# Mutating a nanobody against a Burkholderia secretion protein

The target is a Burkholderia secretion protein, or possibly one domain of it: MDLQTERKLEQFLRLLELPCSRIAPRLEFAQPPLRVFIEAVGARLVLSVARPVEAARRDDALRRLVGRCDPARHGGLVLRACVLRRDLMLSCTLDAAHDVGAWLDAHRTLRRLLDTHAGDAR

The starting nanobody, numbered sequentially like the target, is: QLQLVESGGGLVQAGGSLRLSCTASGSTGSMGWFRQGPGKEREFVAYIESDDGRTYYADSVKGRFTISRDNAKNTLYLQMNSLKSEDTAVYYCAATDRRYRYSKRVWGKGTRVTVSS

Structure prediction before any mutation:
């Protein structure tokens, strides 16, 4: 990861109020009820957001999320939905050429989709 | 094509206040302010999300600057208080098109702010 991308990542984390003393290839943060993951995969950064969903609701929530991952709905942003243990997770790639505002937009999109389609409320 | 026009820049004494405006020609997604000081790279200043209005501020301006948006007028504001000489820069408005929120961002031409001591 180059220096410019590392600085942008540090700023992104600070803006989200996610404490990080040292940038590493894999990062995990609590943002209750969510968890946030950032992973360097080659030259790409992958942002993932996850939340726990009760077993009885999990399959239905995943199906709704997968239905909302069409790139046409998100201006070409490729979203991946999966179940990891007891969590529903959404992931996307953070483009190193975008400004930190675009990264904030990506995070918001993952959060909103999870809140809307996997949240406990009605 | 979405276009952004900034205004409100000028010369102000340290400790003073200034309000920048940015009017968009069409629907926008999230919007923000960036600045470029003399001999420096463009840096993030403040950002506001389109739907719920969540705001973000660089540490250097937090508590002194306030970003806001008038959705009816497609206008973004930056209220700058307690200005310092370090705030001298060209301020740029940036926005995404609401229809293509992960497409390339659109930038204004900038408005100059000079803070004198």

All structures and effects on binding are a prediction model's plausible guesses, not measurements.

## Y to W at position 56, R to H at position 105

Binder Y56 rests on target L15 and L104, while binder R105 forms salt bridges with target D99 and D105. With both mutations, the predicted association deteriorates sharply. The mutant has no reliable pose, and either change could be responsible. The starting design remains the running best.

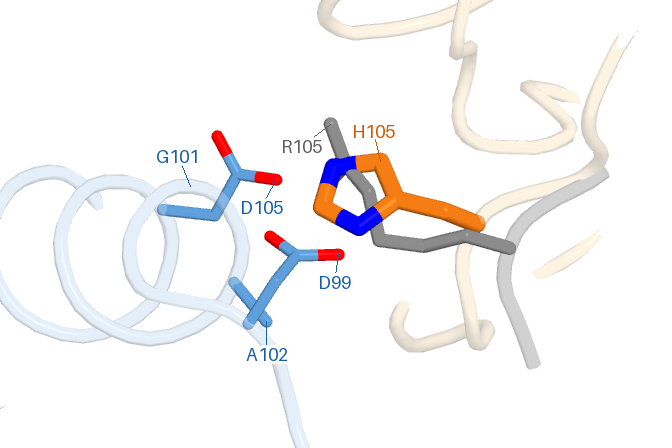
R to H at position 105, overlaid on the earlier pose, with the old side chain gray, the new orange and target residues, including D99 and D105, blue. These views use one predicted model apiece and draw its polar contacts as dashes; the text follows the consensus of the predictions, so the two can differ.

## S to F at position 30, Y to N at position 47, Y to R at position 56

Binder S30 and Y47 hydrogen-bond to target D105, and binder Y47 and Y56 both touch target L104. For this mutant, the modelled association is strongly disfavored relative to the running best. Its placement is uncertain, perhaps because two aromatic contacts disappear together.

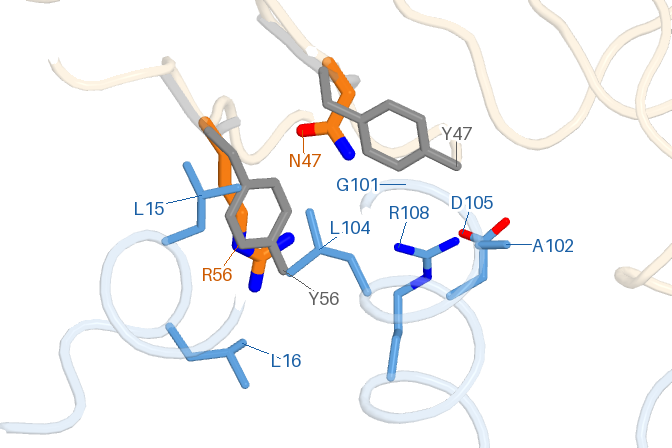
Y to N at position 47 and Y to R at position 56, near target L15, L104 and D105.

## D to N at position 52, Y to R at positions 56 and 102

Binder D52 pairs with target R108, Y56 covers target leucines, and Y102 lies against target L77, D105 and A106. When these mutations are applied, contact is expected to weaken greatly. No dependable pose emerges; arginine may suit these largely nonpolar patches poorly.

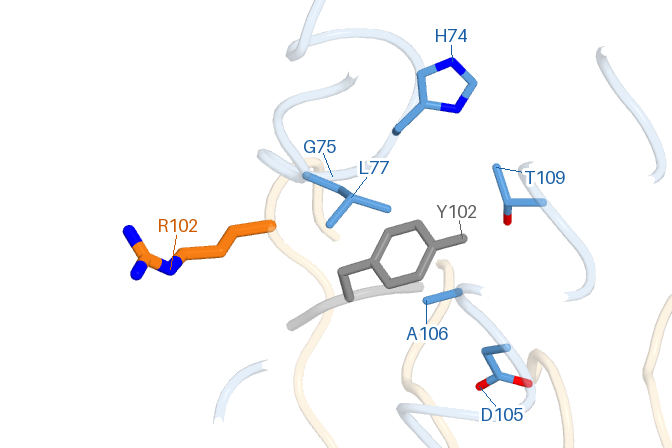
Y to R at position 102, overlaid near target L77, D105 and A106.

## R to S at position 54, Y to E at position 100, R to A at position 105

Binder R54 sits near the like-charged target R111, Y100 grazes target G75, and R105 bridges target D99 and D105. With these mutations, the computed association deteriorates severely. The pose is unresolved, and the lost bridges may outweigh any relief from repulsion.

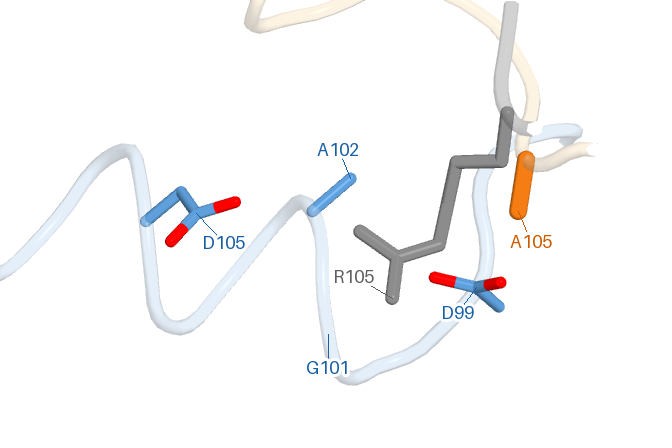
R to A at position 105, near target D99 and D105.

## D to Y at position 52, R to E at position 54, Y to L at position 56

Binder D52 and R54 face target R108 and R111 respectively, and Y56 touches target L15 and L104. For this mutant, the predicted association is on par with the running best, which stays unchanged.

Binder Y52 now leans on target R112, E54 brushes that same arginine, and L56 keeps only target L104. Elsewhere, binder E49 gains a salt bridge to target R112, while Y47 loses its hydrogen bond to target G101. Gains and losses may roughly cancel.

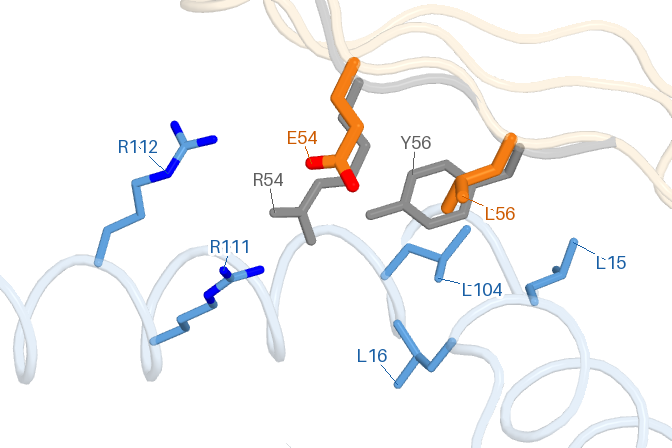
Y to L at position 56 and R to E at position 54, near target L15, L104 and R112.

## Y to V at position 47, R to S at position 105

Binder Y47 hydrogen-bonds to target G101 and D105, and binder R105 engages that same aspartate. When both are replaced, modelled contact weakens drastically. No clear pose results, plausibly because the shorter side chains cannot reach those partners.

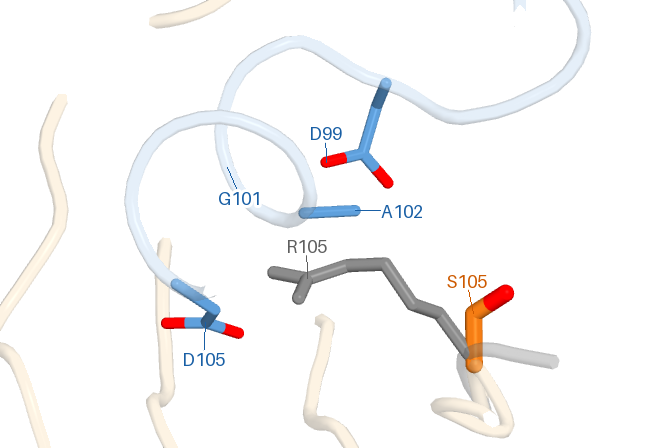
R to S at position 105, overlaid near target D99 and D105.

## R to W at position 54, Y to I at position 102

Binder R54 neighbors target R111, and Y102 covers target L77, D105 and A106. With these mutations, the predicted association falls steeply. The mutant cannot be placed reliably. Branched isoleucine may be a poor substitute for a flat ring, though tryptophan could also contribute.

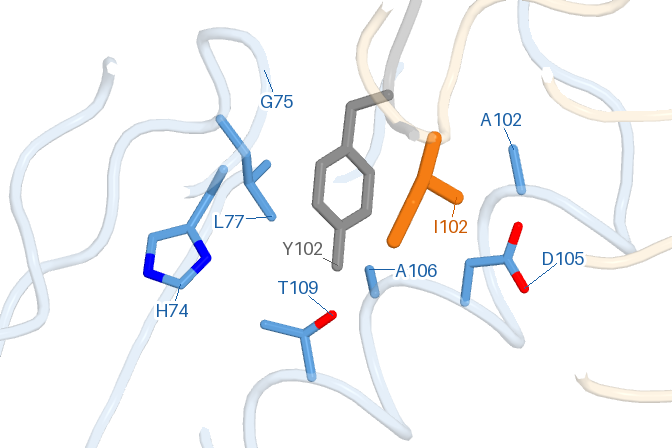
Y to I at position 102, overlaid near target L77 and A106.

## R to W at position 105

Binder R105 lies against target D99 and pairs with both D99 and D105. For the binder carrying tryptophan, the computed association is heavily disfavored. No trustworthy pose remains, suggesting that bulk cannot replace a positive charge between two aspartates.

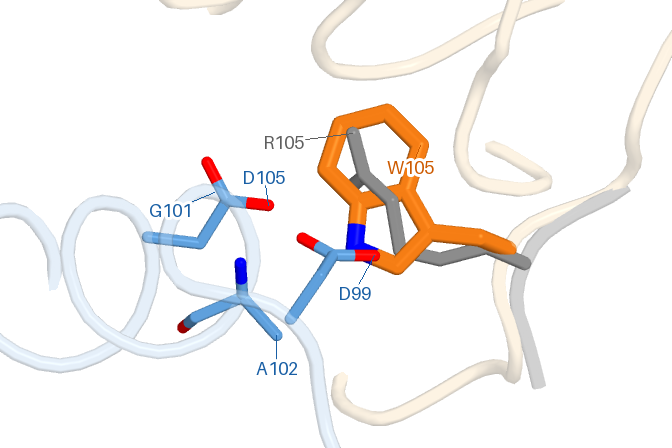
R to W at position 105, overlaid near target D99 and D105.

## S to Y at position 30, D to K at position 51, Y to R at position 56

Binder S30 hydrogen-bonds to target D105, D51 pairs with target R112, and Y56 meets target L15 and L104. When all three change, contact is predicted to weaken markedly. The geometry is uncertain, but repulsion between the new lysine and target R112 is one possible cause.

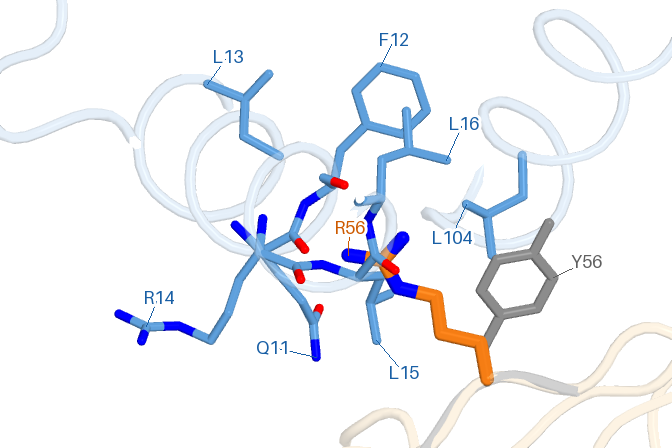
Y to R at position 56, overlaid near target R14, L15 and L104.

## D to T at position 52, Y to E at position 56, Y to R at position 102

Binder D52 bridges to target R108, while the two tyrosines cover target L15, L104 and L77. With these mutations, the modelled association deteriorates greatly. No convincing pose appears, possibly because burying charges against leucines is costly.

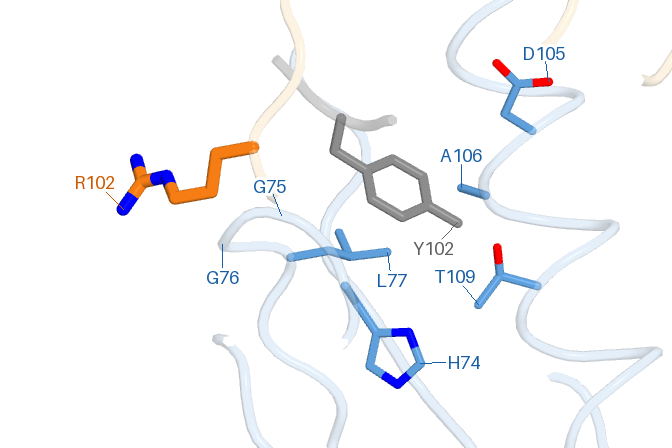
Y to R at position 102, overlaid near target G75, L77 and A106.

## R to H at position 105

Binder R105 reaches both target D99 and D105. For the binder carrying only this mutation, the predicted association is strongly disfavored. The pose is again unsettled. Histidine is shorter and mostly neutral, so it probably cannot sustain the bridges, which alone could account for the first mutant's result.

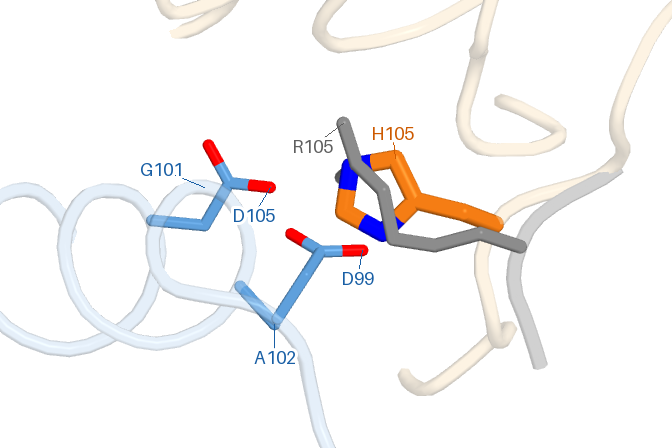
R to H at position 105, overlaid near target D99 and D105.

## D to N at position 51

Binder D51 sits against target R112 in a salt bridge. When asparagine replaces it, contact is expected to weaken sharply. The binder has no dependable placement. Because asparagine is nearly the same size, the missing negative charge is the likely cause.

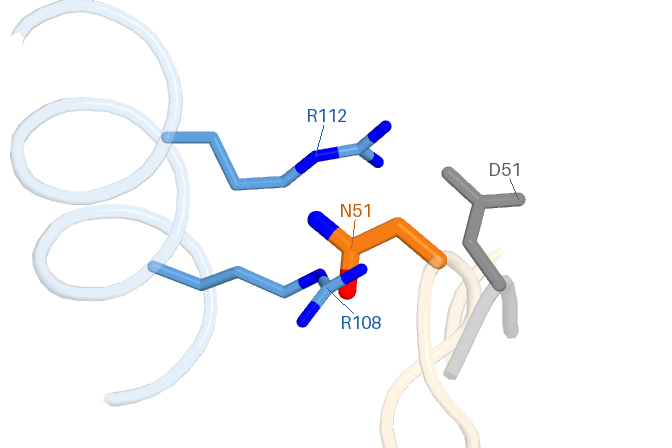
D to N at position 51, overlaid near target R108 and R112.

## Y to N at position 102

Binder Y102 spreads over target L77, D105 and A106. With asparagine there, the computed association deteriorates severely. No firm pose is found, and a small polar group probably cannot cover this surface as a ring does.

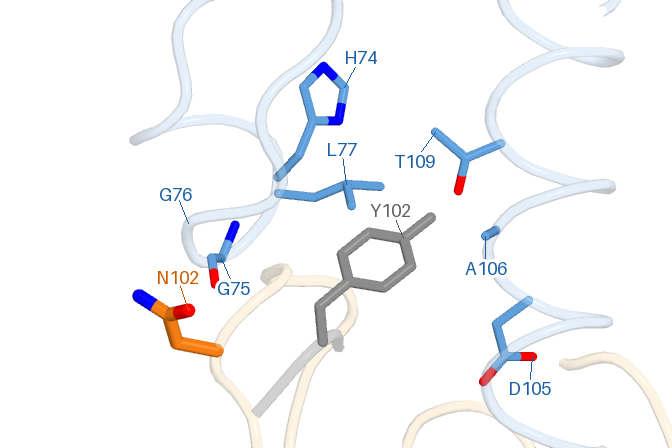
Y to N at position 102, overlaid near target L77, D105 and A106.

## D to S at position 51, D to T at position 52, R to I at position 105

The two binder aspartates pair with target R112 and R108, and the arginine with target D99 and D105. For this mutant, the modelled association is heavily disfavored. Its pose is indeterminate, consistent with the earlier losses of charge at positions 51 and 105.

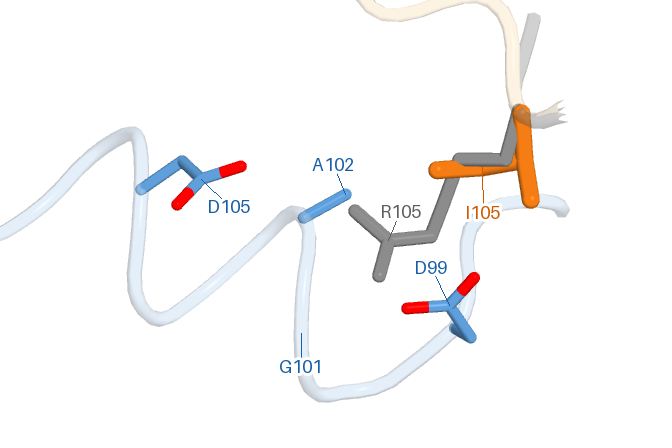
R to I at position 105, overlaid near target D99 and D105.

## Y to F at position 102

In the starting design, still the running best, Y102 touches target L77, D105 and A106. When its hydroxyl is removed, contact is predicted to strengthen, and this mutant becomes the running best.

Binder F102 keeps those partners, adds target H74 and G75, and makes a main-chain hydrogen bond with G75, although binder R105 loses its bridge to target D105. The ring seems to be what matters, and in this version of the loop it may settle better without the hydroxyl.

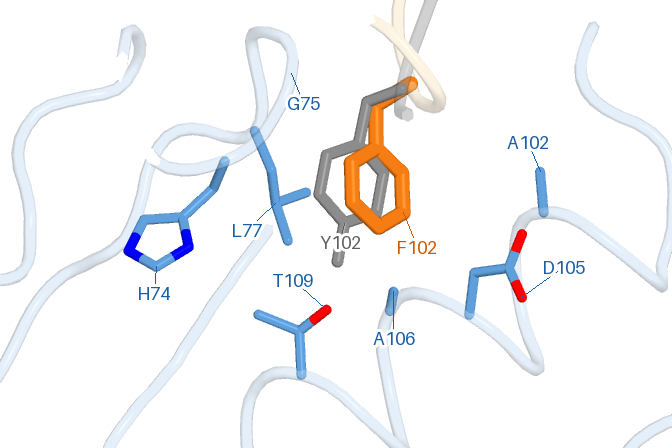
Y to F at position 102, near target H74, G75, L77 and A106.

## S to T at position 50, R to P at position 98, S to G at position 103

Binder S50 and R98 have no consistent target partner, while S103 hydrogen-bonds to the backbone of target G75. With these mutations, the predicted association improves, and all three are carried forward.

Binder T50 grazes target R108, G103 brushes target H98 and A102, and P98 makes no lasting contact. Target D105 gains a hydrogen bond from binder T96 and regains its bridge to binder R105. However, target R108 loses its bridges to binder E49 and D52, and binder F102 leaves target H74. Proline and glycine may reshape the loop favorably, but no single mutation can be credited.

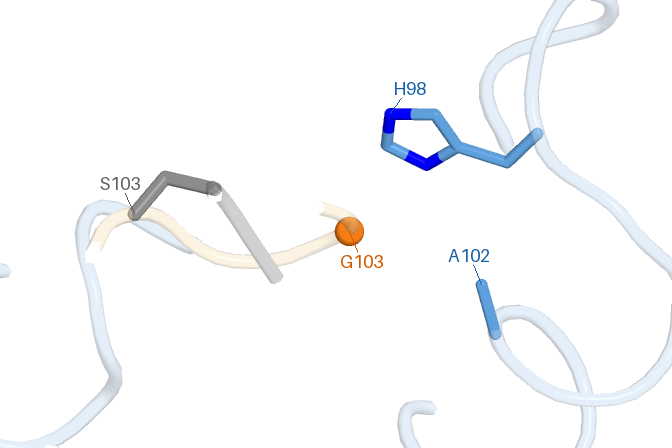
S to G at position 103, with the old binder overlaid on the new pose, near target H98 and A102.

## F to Q at position 102

Binder F102 now lies against target G75, L77, H98, D105 and A106. For the binder carrying glutamine, the computed association is strongly disfavored, so F102 stays. Q102 retains only the main-chain hydrogen bond to target G75, which suggests that this bond cannot compensate for lost ring packing.

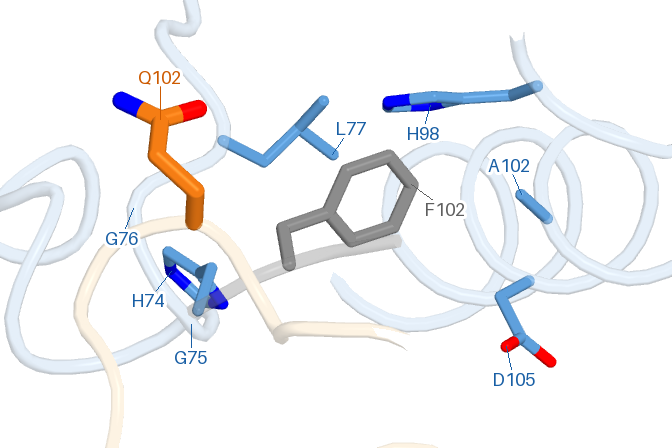
F to Q at position 102, near target G75, L77 and D105.

## Y to R at position 100, R to P at position 101

Binder Y100 and R101 only skim target G75. When both mutations are applied, contact is expected to strengthen, giving a new running best. The replacements touch G75 just as lightly, so contacts do not explain the gain. Stiffening of the loop is one possibility.

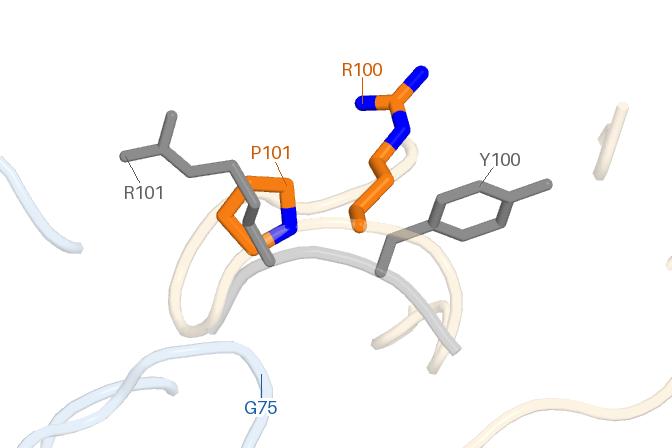
Y to R at position 100 and R to P at position 101, near target G75.

## F to Y at position 102

Binder F102 contacts target G75, L77, D105 and A106. With tyrosine restored, the predicted association seems to hold, and the running best keeps phenylalanine.

Binder Y102 trades contact with target D105 for H98 and A102 and hydrogen-bonds to the A102 backbone, while binder S30 loses its bond to target D105. Either ring appears to suit the altered loop.

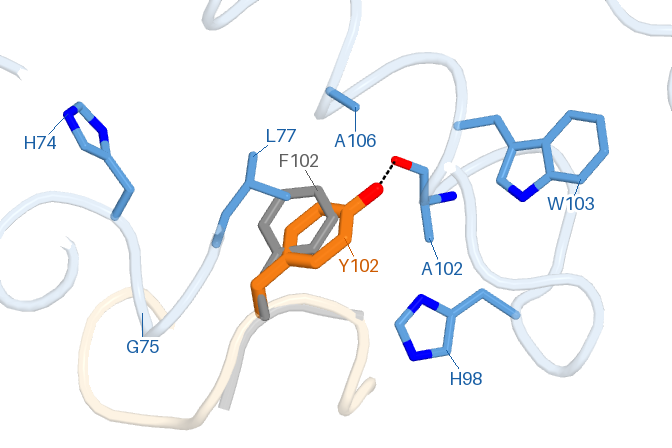
F to Y at position 102, near target G75, L77, H98 and A102.

## What the predictions favor

The best design overall is: QLQLVESGGGLVQAGGSLRLSCTASGSTGSMGWFRQGPGKEREFVAYIETDDGRTYYADSVKGRFTISRDNAKNTLYLQMNSLKSEDTAVYYCAATDPRRPFGKRVWGKGTRVTVSS

It carries T50, P98, R100, P101, F102 and G103, and is predicted to associate far better than the start, with a confidently modelled interface.

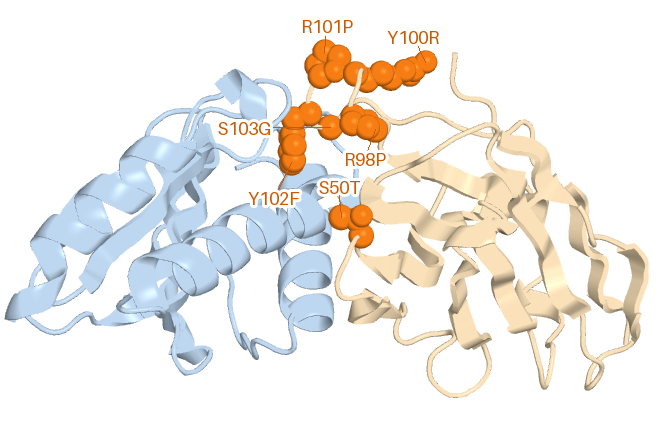
The final complex, with the target pale blue, the binder pale orange and side chains that differ from the start as orange spheres.

The predictions favor complementary charges: binder R105 between target D99 and D105, and binder D51 against target R108 and R112. Single mutations support both. Binder E49 and D52 also face the target's arginine cluster, and D59 pairs with target R14, but their separate contributions are untested.

Binder position 102 favors phenylalanine or tyrosine over target G75, L77 and A106. In the final model, binder F44, Y47 and Y56 cover the patch around target L15 and L104, while binder S30, Y47 and T96 hydrogen-bond to target D105. Positions 52, 54 and 56 tolerate at least one combined change that keeps 56 hydrophobic.

Every predicted gain involves binder positions 98 to 103, which makes that loop the most promising place to vary. The predictions argue against neutralizing D51, replacing R105 or putting a polar, nonaromatic side chain at 102. Less directly, they also argue against shrinking Y47 or placing a charge at 56.